Tuning a minibinder against a Flavobacteriaceae relaxase domain

The starting design is a 90-residue minibinder that lays its first two helices and their connecting loop against a mostly helical patch of a relaxase/mobilization nuclease domain-containing protein from Flavobacteriaceae.

Target sequence: MIARILYRKNVQGVLNYVLDKPHASVLGMGNIPKQILQYPKLLKHHFHFLGSRHESNKRFVHITLNLPHGEFLDDSKFCKLSEVYMQEMGYGEQPFVIVRHDDTKHEHIHIVSTRVKESGKLINNSHDFSVNRQFKNTWSKCLV

Starting binder: NKELKEEIEDLFFKSAEAIYKIVGYGNYKATLRILALGIKLQKIIDKASEEKLKELKKAAKEVLKKIKKAKSKEEAMKILEDLVEEFENQ

In silico complex, binder last:
Amino acid sequence: MIARILYRKNVQGVLNYVLDKPHASVLGMGNIPKQILQYPKLLKHHFHFLGSRHESNKRFVHITLNLPHGEFLDDSKFCKLSEVYMQEMGYGEQPFVIVRHDDTKHEHIHIVSTRVKESGKLINNSHDFSVNRQFKNTWSKCLV
Amino acid sequence: NKELKEEIEDLFFKSAEAIYKIVGYGNYKATLRILALGIKLQKIIDKASEEKLKELKKAAKEVLKKIKKAKSKEEAMKILEDLVEEFENQ
């Protein structure tokens, strides 16, 4: 499994891309009330307000998790894998949303979050590359 | 009526943006209060008759004007909270 991380200053375009697709399904969320799932505009504004507490050009993250060719995970397992990944990245207390797209032959997940903590400080991203490298080699162990 | 519901939502989000400009960075509690109000408002909109939606739209327009003139964070938040509370109790 390969994780890609993109940083953004603004989140609404990312969430529009991720959520407004006809074949997008939300697998889960972290640290956000579940009722918000019924209200996509409210979700987008909530992320906007949380991230706007910091001025960084890298205050939001858009992560993709891509399965190796020929691999399949059901929604429950893909959601759990995504939650483990976010915990290992230091996002265990962050708001995030996990969305599956089924519009390609490659099974993939989109995760959207903010690096802005409750304190208003950013999550340190200096170790993101090493976490992704280790996760590539160990991801299947998270599902046993 | 989807158009009327969307207009009310847009008025709420404009009001929230106006409050955010008053509050500034670092006000995590205000952000969570606005989210809680947003969830309550959406539930009101989901259950409301067309007559109630027209009343709510009119009230939301007046609320936006009042929030833009507010001189403090607490004044702005109270104006928005009072709108949601009024229609929640109907």

On binder helix 1, E9 forms a salt bridge with target K41, F13 rests against target K41, L42 and H45, and A16 and Y20 meet target F49. Loop residue Y25 lies against target S52 and R53. On helix 2, Y28 and T31 cover the area around target L50, L35 sits among target P33, I36, L42 and H46, I39 meets target P33, and Q42 and D46 engage target Y39.

Nothing here is measured in a lab: all structures and effects are computed predictions. Each step mutates the running best, initially the starting design, and is compared with it.

Step 1 is E6R, on helix 1, where the glutamate only grazes target K41. The variant's predicted affinity for the target is maintained. The arginine puts a positive charge near that lysine, but this peripheral contact probably counts for little. The mutation is not kept.

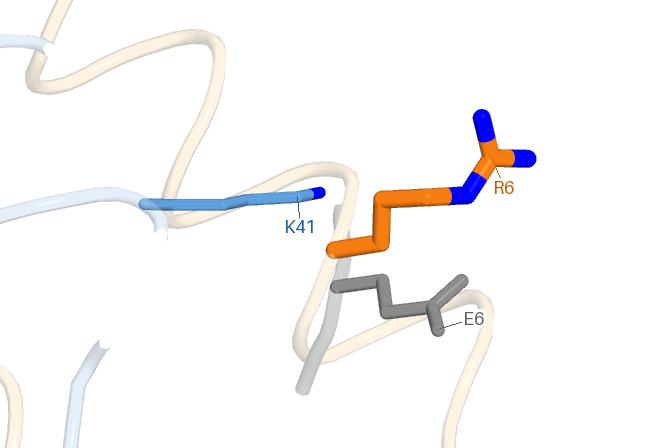
E6R beside target K41, with the old side chain in gray, the new one in orange and target residues in blue. Only one of the repeated predictions is pictured each time, with dashes for its possible hydrogen bonds; only those that persist from model to model count as bonds in the text.

Step 2 combines E6K, Y25T and I39K. The original residues lie near target K41, against S52 and R53, and against P33, respectively. Swap these in and the design ends up a much weaker binder in the prediction. K6 finds no lasting partner, T25 just brushes target E118, and K39 grazes target Y39. The binder repositions, with Y28 and T31 leaving target L50. Putting a charge where isoleucine met proline is a plausible cause, though the mutations aren't separated.

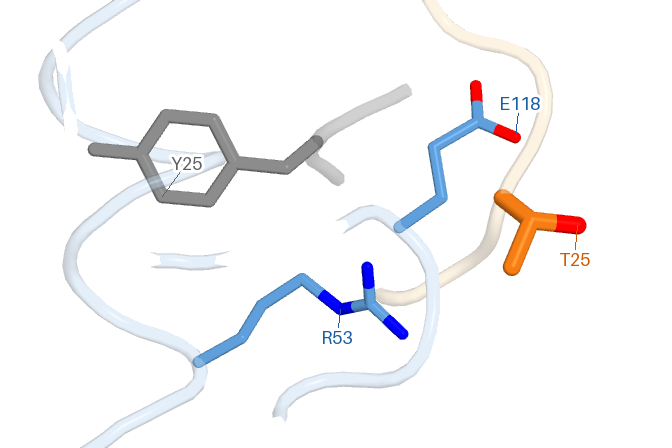
Y25T with target R53 and E118, the old binder overlaid on the new pose.

Step 3 makes E9Q, Y25L and I39T, changing the salt bridge partner of target K41, the loop ring against target S52 and R53, and the contact with target P33. This set greatly weakens predicted affinity. The variant can't be placed on the target with any confidence, so there are no reliable contacts to explain the drop.

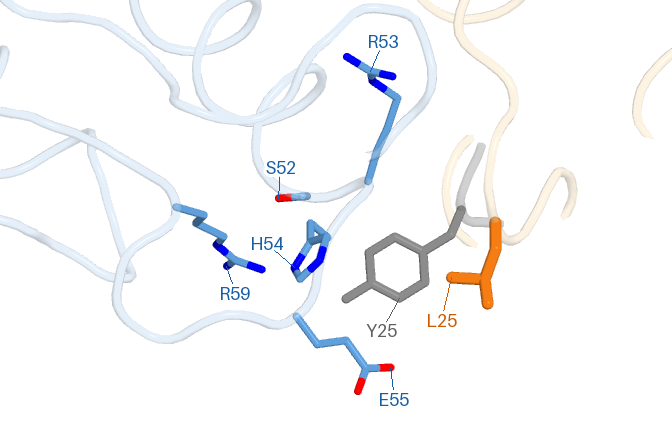
Y25L overlaid on the earlier design's pose, with target S52, R53, H54, E55 and R59.

Step 4 is E9D alone, shortening the acid that pairs with target K41. The variant's predicted affinity decreases. Aspartate hardly reaches the lysine, and binder I39 loses target P33. New contacts around the binder's G26 and Y28 don't make up for it. Reach seems to matter here, since the charge is unchanged.

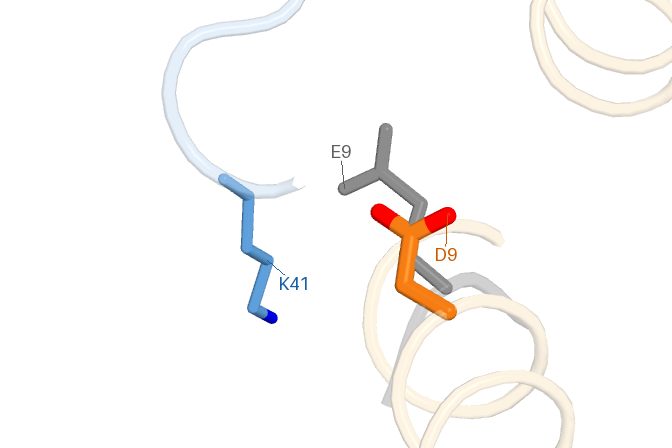
E9D with target K41.

Step 5 brings F13W, E17D and I34R. F13 lies against target K41, L42 and H45, E17 skims target H48 and F49, and I34 on helix 2 has no regular partner. With these, the design is expected to be a far weaker binder. W13 keeps target L42 and H45, D17 meets F49, and R34 touches F49 and hydrogen-bonds to H45. However, binder L35 loses target L42 and Y25 loses target S52. The bulkier side chains may disturb the neighboring fit, but none can be blamed individually.

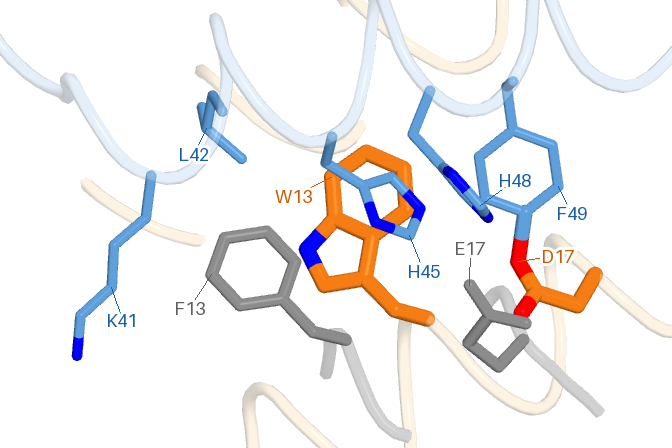
F13W and E17D with target K41, L42, H45, H48 and F49.

Step 6 combines N1S, F13I and N27S. N1 is away from the interface, F13 spans target K41, L42 and H45, and loop residue N27 is at the fringe of target R53. This combination improves predicted affinity and becomes the running best. The serines make much the same contacts as before, while I13 rests on target H45 alone. A smaller nonpolar side chain may fit better there, although F13I isn't tested by itself.

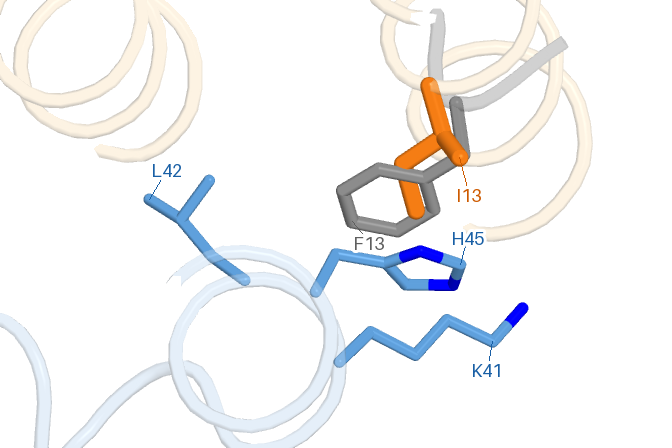
F13I with target K41, L42 and H45.

Step 7 is I13L, replacing the isoleucine against target H45 with its isomer. The variant's computed affinity is maintained. Leucine reaches target K41 as well as H45, while binder E17 loses target F49. Either aliphatic shape apparently serves, and I13 stays.

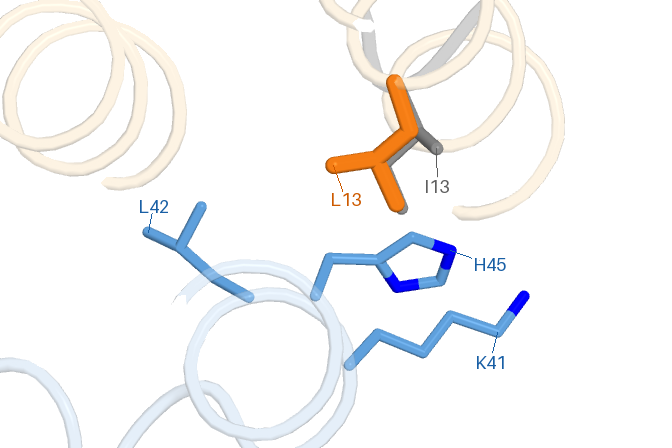
I13L with target K41, L42 and H45.

Step 8 is Y25S, removing the loop ring that now leans on target S52. Swap it in and the design is predicted to bind about like the running best. Serine makes only a glancing contact with target R53, so the ring seems dispensable in this background. Y25 stays.

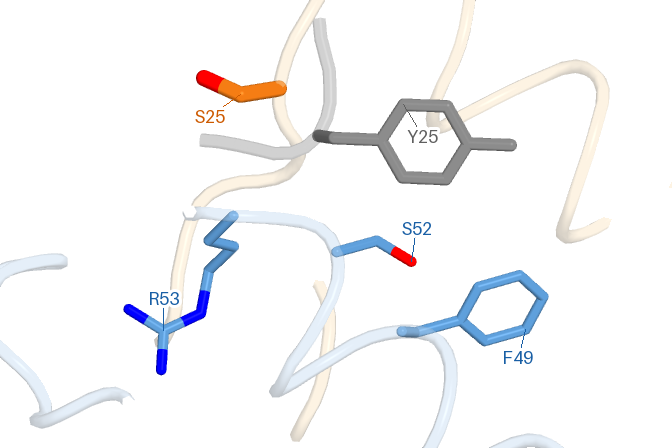
Y25S with target F49, S52 and R53.

Step 9 is L32F, on helix 2, where leucine just reaches target H46. This leaves predicted affinity about as it is. The ring settles against target H46 and L50, and binder F12 picks up target L42, but binder L35 lets go of that same leucine. Gains and losses may cancel, and L32 stays.

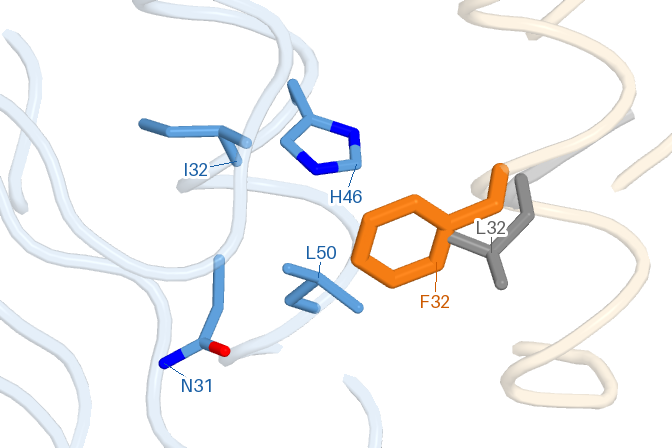
L32F with target N31, I32, H46 and L50.

Step 10 is G38W, at a helix 2 glycine in slight contact with target L42. The variant's predicted affinity falls sharply. Tryptophan presses against target Y39 and L42, and the binder moves. Its E9 gains a salt bridge with target K41, but I39 loses target P33 and D46 loses its hydrogen bond to target Y39. The large ring probably wedges this end of the interface apart.

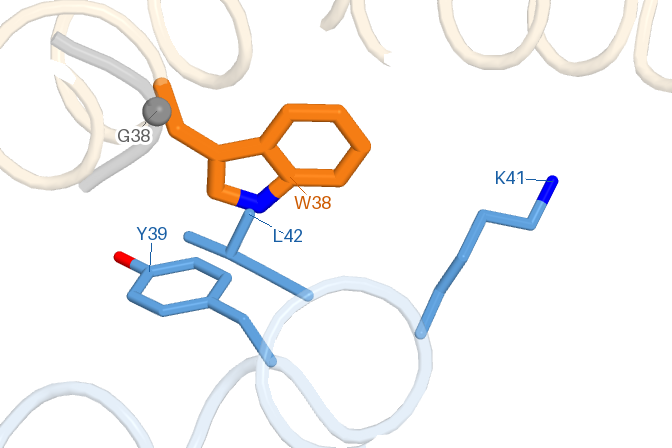
G38W with target Y39, K41 and L42.

Step 11 makes I13H, Y25F and D46S, at the residues contacting target H45, S52 and Y39, respectively. With them, the design is modelled as a weaker binder. H13 touches target L42 and hydrogen-bonds to H45, but F25 and S46 have no lasting partners. The salt bridge from binder D10 to target K41 also goes, as does binder I39's contact with target P33. The new hydrogen bond seemingly can't offset these losses, whichever mutation causes them.

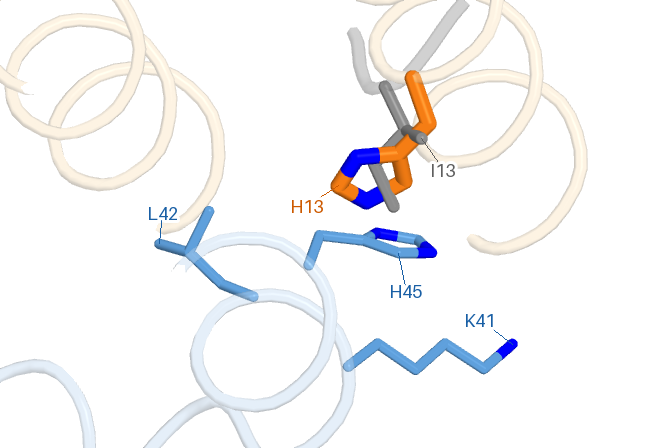
I13H with target K41, L42 and H45.

Step 12 is Q42R, at the helix 2 glutamine lying against target Y39. This weakens predicted affinity. Arginine keeps that contact and adds target L42, so the contacts don't explain the decline. A positive charge may be unwelcome on a patch that includes target K41.

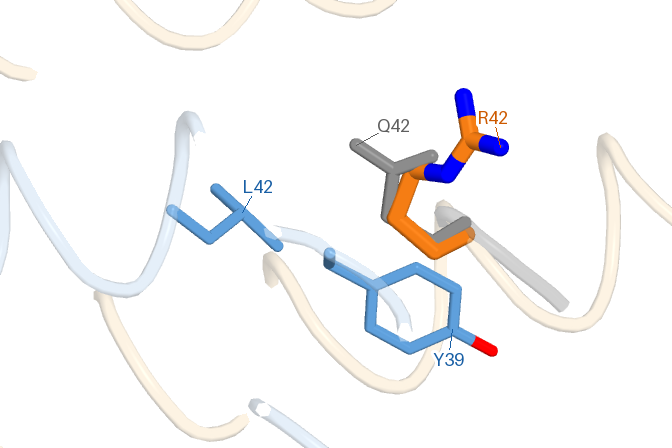
Q42R with target Y39 and L42.

Step 13 combines D10N, Y25N and K43Q. D10 forms the salt bridge with target K41, Y25 leans on target S52, and K43 skims target Y39. The variant's predicted affinity is maintained. N10 hydrogen-bonds to the lysine, N25 rests against target R53, and Q43 brushes target Q35 and Y39. A neutral hydrogen bond may be enough at position 10. None of these is carried forward.

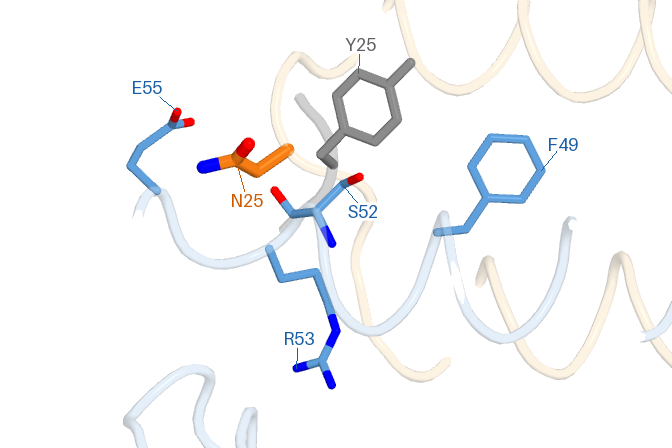
Y25N with target F49, S52, R53 and E55.

Step 14 is Y20F, taking the hydroxyl off the helix 1 ring that meets target F49. Swap it in and the design ends up a stronger predicted binder, making it the running best. F20 keeps the ring contact, and binder T31 now meets target F49 too. A likely reason is that a wholly nonpolar ring sits more comfortably by phenylalanine, with no hydroxyl to strip of water.

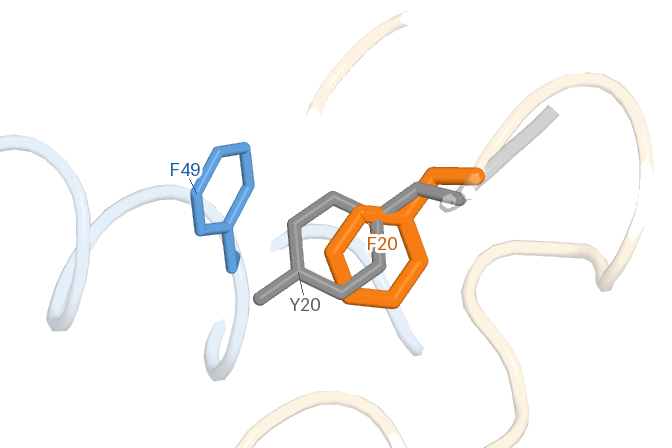
Y20F with target F49.

Step 15 is L35I, at the helix 2 leucine nestled among target P33, I36, L42 and H46. This weakens predicted affinity. Isoleucine holds target L42 and H46 but misses P33 and I36. It is the same size as leucine but branches nearer the backbone, which probably leaves part of the pocket unfilled.

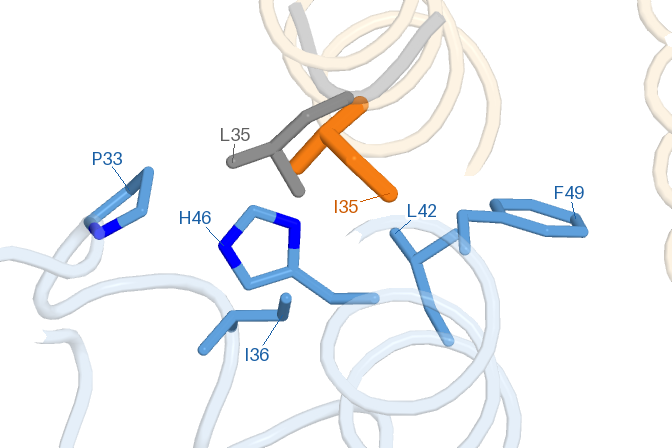
L35I with target P33, I36, L42, H46 and F49.

Step 16 brings Y25S, I39T and Q42L. Y25 now touches target F49 and S52, I39 meets target P33, and Q42 lies against target Y39. The variant's predicted affinity drops steeply. L42 of the binder keeps target Y39, while T39 only grazes it and S25 brushes target E118. The binder resettles, its Y28 trading target L50 and R53 for P33. Since Y25S was tolerated earlier, suspicion falls on the helix 2 mutations, though neither is isolated.

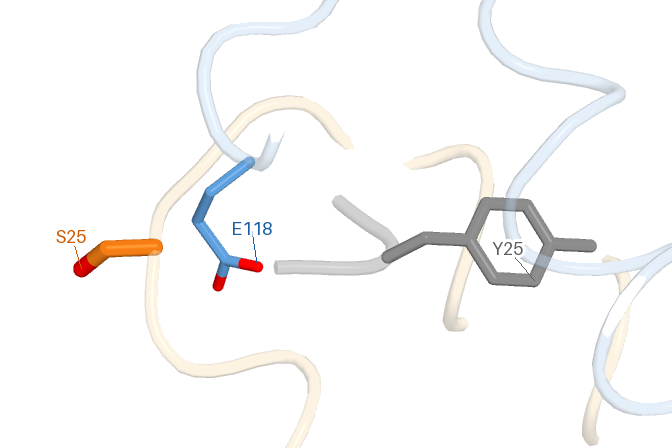
Y25S with target E118, the old binder overlaid on the new pose.

Step 17 is K43Q alone, at a lysine on the fringe of target Q35 and Y39. With it, the design is expected to bind much like the running best. Glutamine makes the same faint contacts, suggesting that this edge position needs no charge. K43 stays.

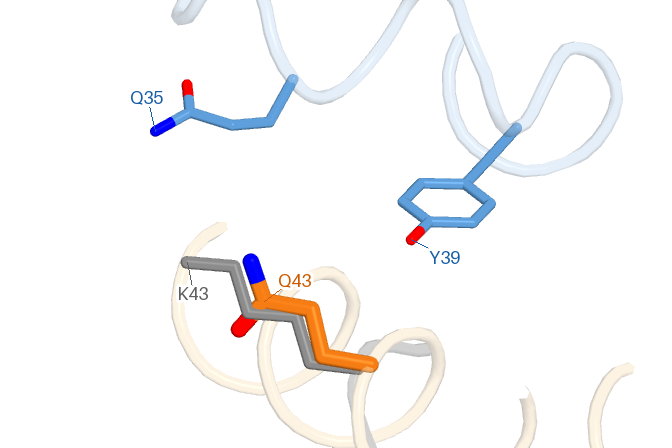
K43Q with target Q35 and Y39.

Step 18 makes E9K, Y25M and I34V. E9 rests against target K41, Y25 against target F49 and S52, and I34 just reaches F49. This set greatly weakens predicted affinity. None of the new side chains holds a target contact, binder I39 loses target P33, and D46 loses target Y39. Repulsion between binder K9 and target K41 is a reasonable guess, but the mutations aren't tested separately.

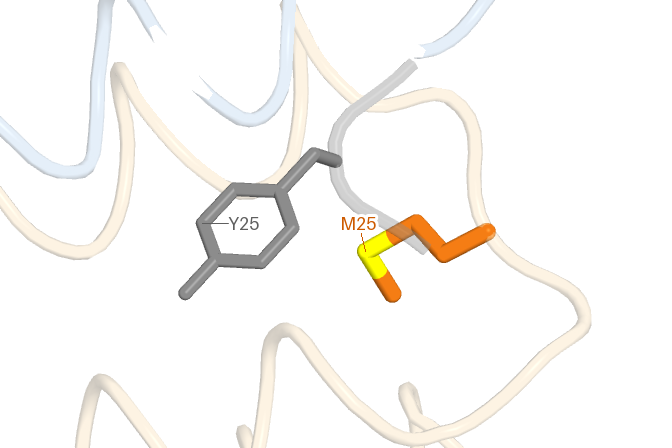
Y25M with the old binder overlaid on the new pose and no target residue close enough to draw.

Step 19 is L35V, shortening the leucine that sits among target P33, I36, L42 and H46. The variant's predicted affinity decreases greatly. Valine touches only target Q35 and I36, and the losses spread: binder Y25 leaves target S52, T31 leaves F49, and I39 leaves P33. Together with L35I, this suggests that leucine's length and shape help seat the whole binder.

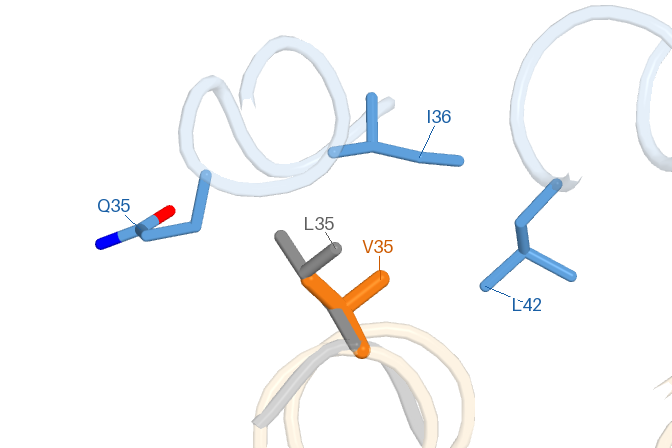
L35V with target Q35, I36 and L42, the old binder overlaid on the new pose.

The best design overall comes from step 14 and carries N1S, F13I, Y20F and N27S. It is predicted to bind far better than the start, with a confidently modelled interface.

Final binder: SKELKEEIEDLFIKSAEAIFKIVGYGSYKATLRILALGIKLQKIIDKASEEKLKELKKAAKEVLKKIKKAKSKEEAMKILEDLVEEFENQ

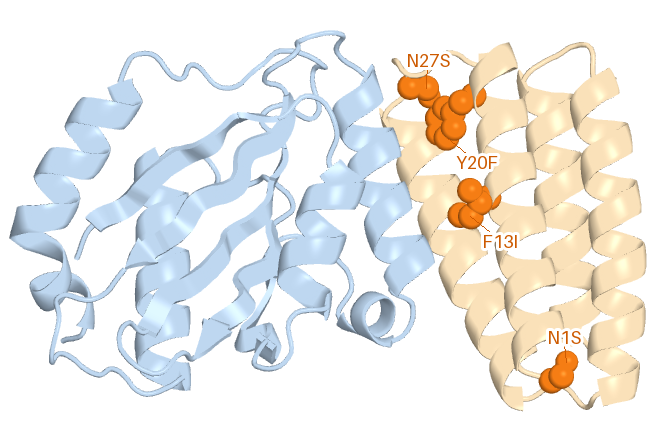
The final complex, with the target in pale blue, the binder in pale orange and side chains that differ from the start as orange spheres.

For this target, the predictions favor a closely fitted nonpolar center. Binder position 35 wants leucine in the pocket formed by target P33, I36, L42 and H46. Position 20 does better with phenylalanine than tyrosine against target F49, which binder A16 and T31 also contact. Isoleucine or leucine suits position 13 against target H45. I39 looks worth keeping on target P33, since every variant that replaces it or loses that contact fares worse, although it is never mutated alone.

Around that center, the predictions favor glutamate over aspartate at binder position 9 near target K41, and glutamine over arginine at 42 against target Y39. Binder Y28, by target L50, R53 and E118, and D46, hydrogen-bonded to target Y39, also belong to the final interface, but neither is tested individually. Positions 6, 25, 32 and 43 each tolerate a substitution. The changes to avoid are isoleucine or valine at 35, a bulky ring in place of G38, arginine at 42 and, less certainly, a positive charge at 9.